# Mutating a minibinder against a bacterial four helix bundle protein

The target is a four helix bundle protein from bacteria.

Target sequence: MTELVPMDGHGTHHMAMAPRRRRNLLHQLDVYRCALQLYQAVRRIVSYFPRGEADLRSQMRRASRSVPFNIGEGVGKRGNARAASYEIALGETKEIIVALDCVEIDKLAPFEEVIAAQDLADRCAAMLTKLIGSVDRGRTP

Starting binder: MAKNYTPEEIIERLAEALKNSDEEEGMDEAFDLILAILDSPEAMKEAKKFVKTKEYKEIVKESKNSLPSQFLYIVASAQ

Predicted structure:
């Protein structure tokens, strides 16, 4: 984790910055991808809902859009403000996880699709947690 | 969907979707195409060119800097 080597002239210390920056960029790309995959999965899942589930459909659609929105907002910020935006995205992801549990219990969508969406949501939450941790050190994008 | 499109066709469809991406249907289509861009280095190369064009800047203004427009810019500019 602390691959940053602050010393400079011995060749080993300063290079850590480039690999760390590349790894953080790859994590950001992964979370964007996962958030959009989750968004697509939720859109598909709610399309199976009967009319009586309009409130759940609306809640899940709102939450699924809020995740990429807050990731995008966070990218334009630094330090604690950036972490705060990612925390909101994480909270919306957890709201989707709870909603997917309800979908599974009530059998509102195909089992395999619900399981796949749950896996996406869990992965998205894990990536956001890691991004939040890396921002807490005050590092810029 | 986007599997059969060339990188240039992905960008053409994205440009159209972005024009209406402040509304639900346009937002859905735009995000689908951005995900396809994330999966294709060739499409990402075209996206990087597209976000520098006058056409993109006009679309952003007309769509009131919609979330998909913001997301595309961030993704394309980060690489």
């Amino acid at each position: 984790m602390t691959e940053l080597v602050p010393m400079d002239g011995h060749g080993t210390h300063h290079m850590a910055m480039a690999p760390r920056r590349r790894r953080n960029l790859l994590h950001q790309l992964d979370v964007y991808r996962c958030a959009l995959q989750l968004y697509q999965a939720v859109r598909r899942i709610v399309s199976y809902f009967p009319r009586g589930e309009a409130d759940l459909r609306s809640q899940m659609r709102r939450a699924s859009r809020s995740v990429p929105f807050n990731i995008g907002e966070g990218v334009g910020k630094r330090g604690n403000a950036r972490a705060a935006s990612y925390e909101i995205a994480l909270g919306e992801t957890k709201e989707i996880i709870v909603a997917l549990d309800c979908v599974e219990i009530d059998k509102l969508a195909p089992f395999e699709e619900v399981i796949a969406a749950q896996d996406l949501a869990d992965r998205c939450a894990a990536m956001l947690t890691k991004l939040i941790g890396s921002v807490d050190r005050g590092r810029t994008p | 969907m986007a599997k059969n499109y060339t990188p240039e066709e992905i960008i053409e469809r994205l440009a159209e979707a972005l024009k209406n991406s402040d509304e639900e249907e346009g937002m859905d289509e735009a995000f689908d195409l951005i995900l396809a861009i994330l999966d294709s280095p060739e499409a990402m190369k075209e996206a990087k060119k597209f976000v520098k064009t006058k056409e993109y800047k006009e679309i952003v203004k007309e769509s009131k800097n919609s979330l998909p427009s913001q997301f595309l810019y961030i993704v394309a500019s980060a690489q």

Every structure here, and every gain, loss or tie in binding, is a computed estimate rather than a measurement.

## Round 1: Y73W

Binder Y73, in helix 5, has no lasting contact with the target. With Y73W, the binder ends up binding about as well as before in the prediction. The larger ring finds no partner either, and tyrosine stays.

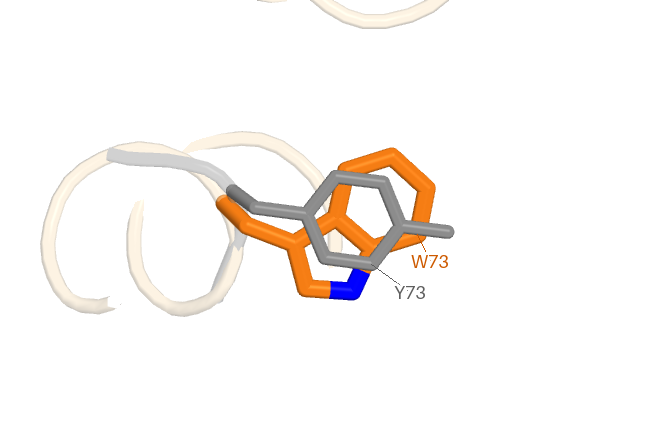
Y73W, with the old side chain gray and the new one orange; target residues, blue in these close-ups, are too distant to appear. The close-ups each come from a single predicted structure, whose polar contacts are dashed; the text goes by what most predictions agree on, which may be fewer bonds.

## Round 2: I74S

Binder I74, also in helix 5, rests against target Y32, G72 and V75. The computed call for I74S is that binding is up. Serine gives up the Y32 and V75 contacts but stays against G72 and hydrogen-bonds to its backbone. Glycine leaves the main chain accessible, which probably suits a small hydroxyl better than a branched hydrocarbon. I74S joins the working design.

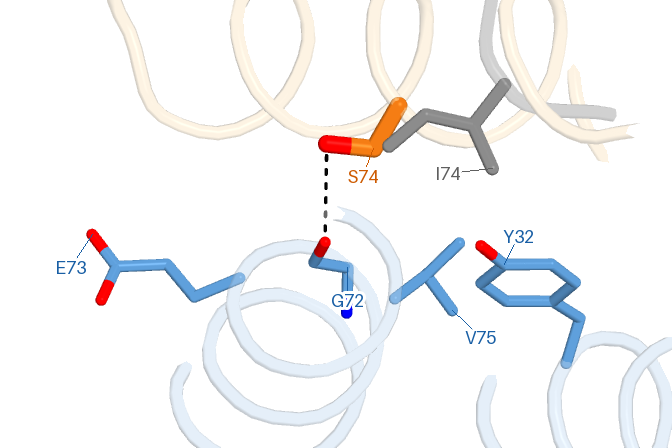
I74S beside target Y32, G72, E73 and V75.

## Round 3: E24R

Binder E24, in helix 2, forms salt bridges with target R57, R61 and R65. After E24R, the binder is predicted to hold the target far more loosely than the working design does. No reliable bound arrangement emerges. The likely cause is repulsion between the new positive charge and the arginine cluster, and the mutation is dropped.

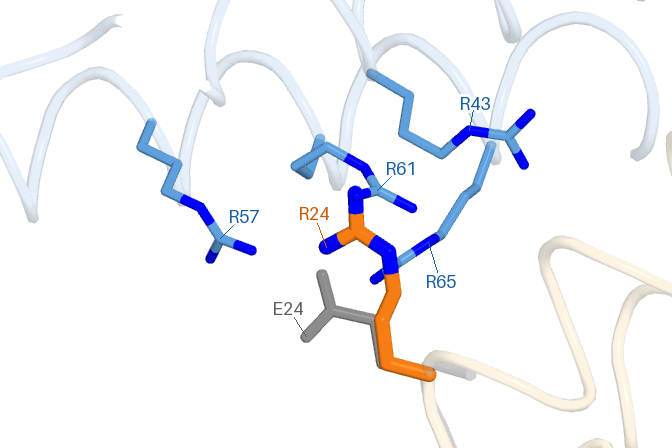
E24R, with the variant laid onto the earlier pose, near target R43, R57, R61 and R65.

## Round 4: Q70L

Binder Q70, in helix 5, leans on target F69. The binder with Q70L is expected to bind as avidly as the working design. Leucine touches the same ring, so extra hydrophobicity apparently adds little here. Glutamine stays.

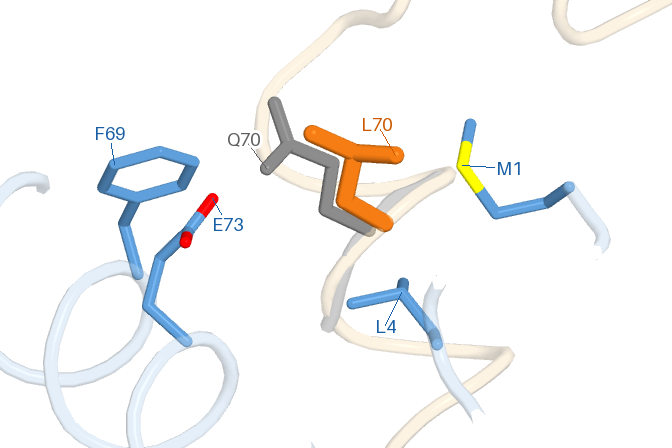
Q70L, with the old binder laid onto the new pose, near target M1, L4, F69 and E73.

## Round 5: L38P

Binder L38, in helix 2, sits against target Y32 and makes a backbone hydrogen bond to R33. With L38P, modelled binding ends up far worse. The complex no longer has a convincing pose. Proline lacks an amide hydrogen and probably distorts this interface helix, so leucine is kept.

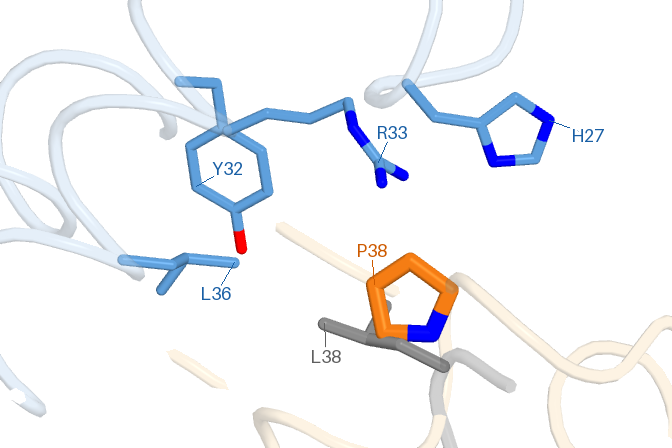
L38P beside target H27, Y32, R33 and L36.

## Round 6: S66G

Binder S66, in helix 5, makes no consistent target contact. For S66G, the prediction is that binding rises. Glycine touches nothing either, but binder S74 now reaches target V75. Added backbone freedom may let the helix settle differently, though the contacts say little about why. S66G is carried forward with I74S.

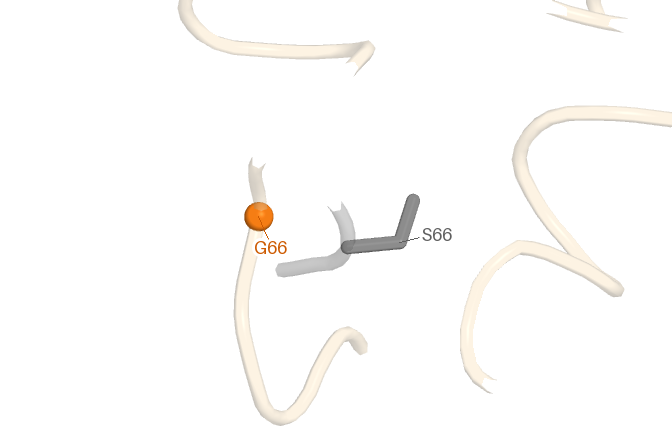
S66G, with no target residue near enough to draw.

## Round 7: Y73W

Binder Y73 still has no steady partner in the updated working design. After Y73W, the modelled grip is about as tight as before. Tryptophan again makes no lasting contact and is not adopted.

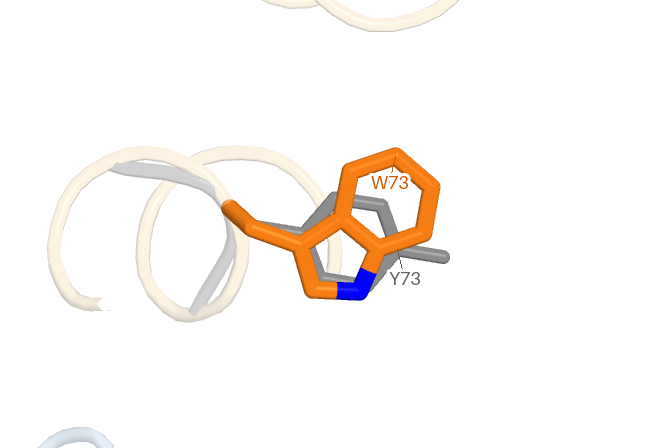
Y73W, with no target residue within drawing distance.

## Round 8: A78G

Binder A78, in helix 5, only grazes target Q28, L29 and Y32. The A78G binder is expected to bind about as avidly as the working design. Glycine loses those light contacts. Binder S74 trades its contact with target V75 for a hydrogen bond to Y32, and binder L38 stops packing against target R33. These changes may roughly cancel, and alanine stays.

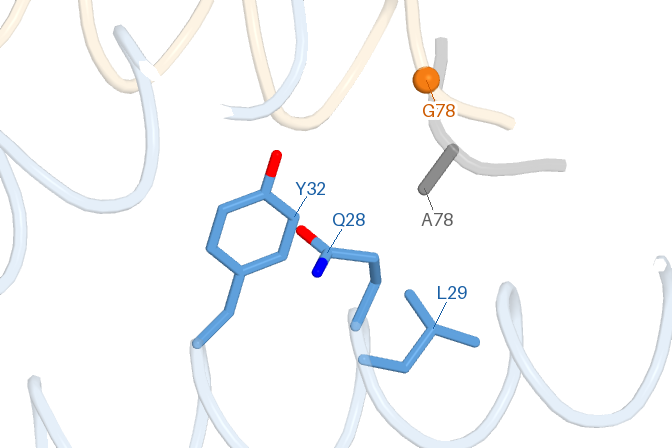
A78G beside target Q28, L29 and Y32.

## Round 9: D32E

Binder D32, in helix 2, hydrogen-bonds to target Q40 and pairs with R43. With D32E, the binder ends up far worse in predicted binding.

Glutamate keeps both interactions and adds packing against target Y39, but the pose shifts. Binder E24 and D28 lose salt bridges to target R61 and R43, respectively, and binder L35 leaves target R33. Meanwhile binder D28, F31 and V75 gain contacts with target Y39, R65 and L29, in that order. The extra methylene may spoil the spacing between the helices, although the contacts alone do not explain so large a loss. Aspartate is kept.

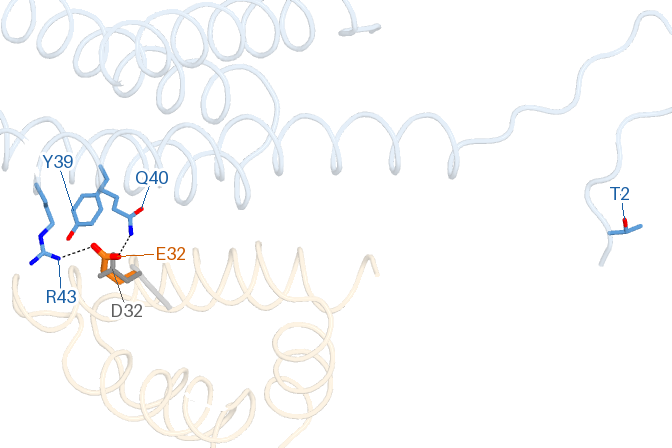
D32E beside target T2, Y39, Q40 and R43.

## Round 10: K3N

Binder K3 lies in the N-terminal loop with no persistent target contact. The computed call for K3N is that binding is flat. Asparagine makes no contact either, so this charge seems unimportant. Lysine remains.

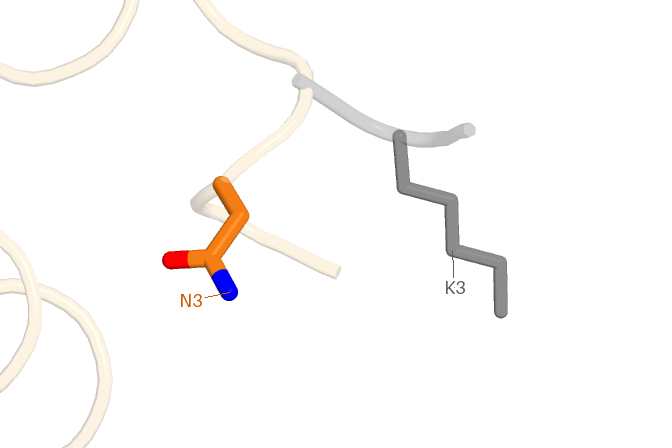
K3N, with the old binder laid onto the new pose and no target residue close enough to show.

## Round 11: L67A

Binder L67, in helix 5, lies against target F69. After L67A, the binder is predicted to hold on about as tightly as the working design. Alanine still reaches the ring, suggesting that leucine's bulk contributes little. The mutation is not taken up.

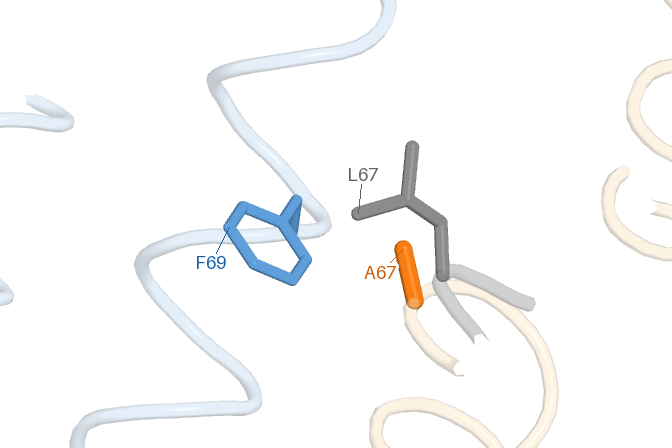
L67A beside target F69.

## Round 12: Y5S

Binder Y5, in the N-terminal loop, has no stable target contact. The Y5S binder is expected to match the working design in avidity. Serine finds no partner, and a new hydrogen bond from binder Q70 to target E73 brings no evident benefit. Tyrosine stays.

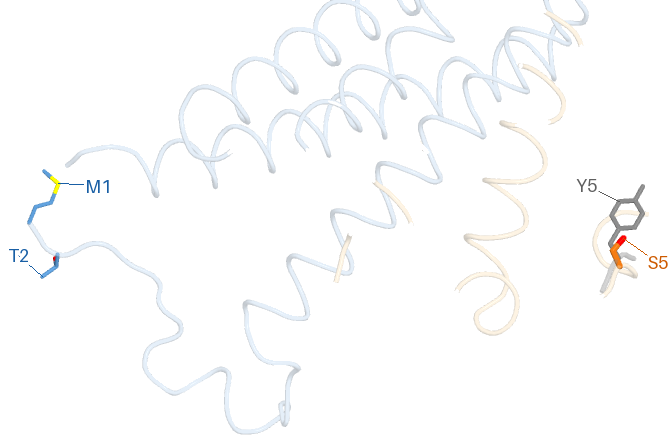
Y5S with target M1 and T2.

## Round 13: S77A

Binder S77, in helix 5, does not engage the target steadily. With S77A, the binder ends up binding far better in the model.

Alanine just brushes target L25 and L29, and the pose shifts. Binder M27, D28 and F31 gain packing against target F69, Y39 and R65, respectively. Binder E24 loses its salt bridge to target R61, and binder D28 lets go of target R43. Alanine favors helix and suits leucine neighbors better than a hydroxyl does, which may help the binder reseat. D32E produced several of the same contact changes with the opposite outcome, so those cannot explain the gain alone. S77A joins the working design.

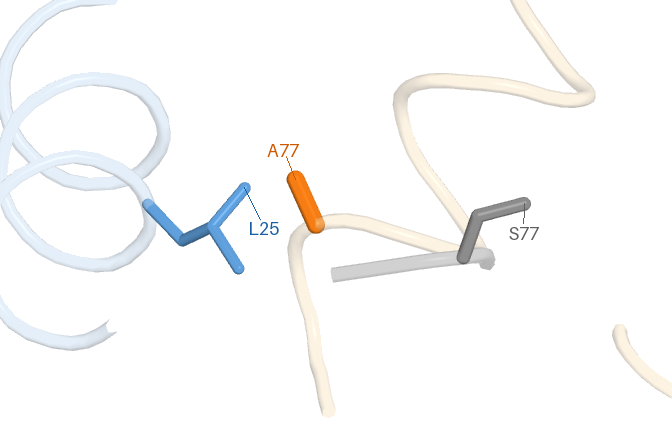
S77A, with the old binder laid onto the new pose, beside target L25.

## Round 14: L38W

Binder L38 now nestles against target L29, Y32 and R33, with its backbone hydrogen bond to R33. For L38W, computed binding is down. Tryptophan touches the same residues but loses the hydrogen bond. Its rigid, bulky ring probably fits the site poorly, and leucine is retained.

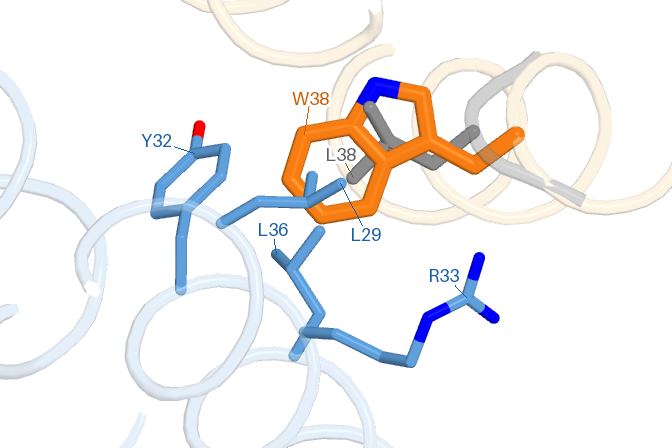
L38W among target L29, Y32, R33 and L36.

## Round 15: E24Y

Binder E24 now lies along target R65 and forms a salt bridge with it. After E24Y, the predicted hold is about as tight as the working design's. Tyrosine keeps the packing without the charge, and aromatic rings often sit well against arginine. The salt bridge thus looks dispensable in this pose, suggesting that E24R suffered mainly from its positive charge. Glutamate stays.

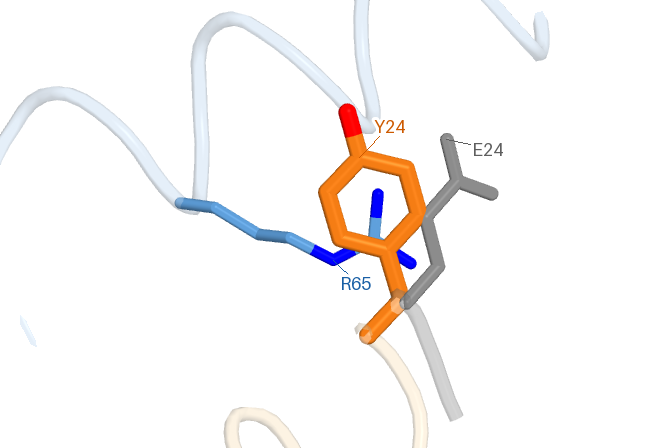
E24Y beside target R65.

## Round 16: L38M

Binder L38 again starts against target L29, Y32 and R33, hydrogen-bonded through the backbone to R33. The L38M binder is expected to bind as avidly as the working design. Methionine keeps the packing, while the hydrogen bond disappears, as does the contact of binder N65 with target F69. Since that bond can go without apparent cost, size and shape are the likelier problem with tryptophan. Leucine stays.

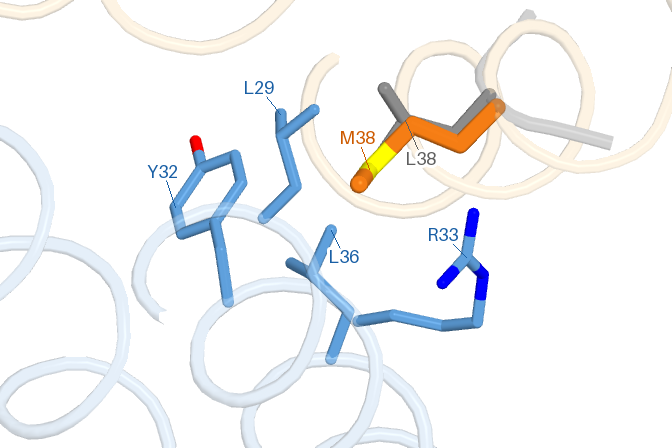
L38M among target L29, Y32, R33 and L36.

## What this target wants from a binder

The best design is S66G+I74S+S77A, predicted to bind far better than the start, with a confidently modelled interface.

Final binder: MAKNYTPEEIIERLAEALKNSDEEEGMDEAFDLILAILDSPEAMKEAKKFVKTKEYKEIVKESKNGLPSQFLYSVAAAQ

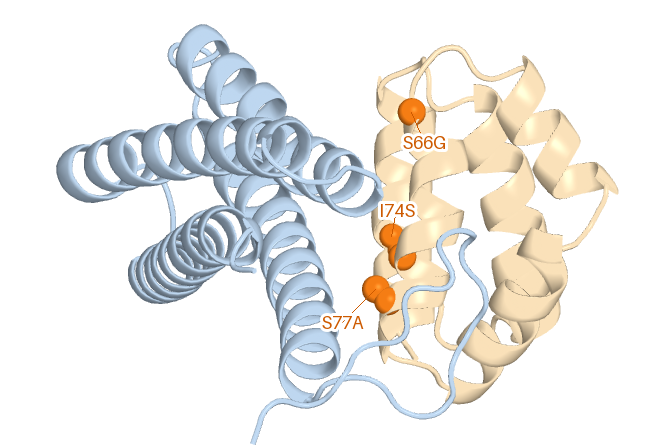
The final complex, with the target pale blue, the binder pale orange and the side chains that differ from the start as orange spheres.

The predictions favor a binder whose helix 2 carries the interface with a hydrophobic stripe. Binder M27 and F31 cover target R65 and F69, with F31 also reaching L36, Y39 and P68. Binder I34 and L35 flank target L36, and binder L38 meets target L29, Y32 and R33. Of these, only position 38 was varied, and it favors leucine or the similarly sized methionine.

Acidic binder residues border that stripe and answer the target's arginines: E24 pairs with R65, D28 with R61 and R65, D32 with R43, and D39 with R33. Position 32 favors the short reach of aspartate, while position 24 also accepts tyrosine.

In helix 5, binder Q70 and Y73 end up against the target stretch from F69 to G76, yet the predicted gains come from small residues: glycine at 66, serine at 74 and alanine at 77. None has a steady target contact in the final model, so they may act by letting the binder seat well.

The predictions argue against a positive charge at binder position 24, a longer acid at 32, and proline or tryptophan at 38.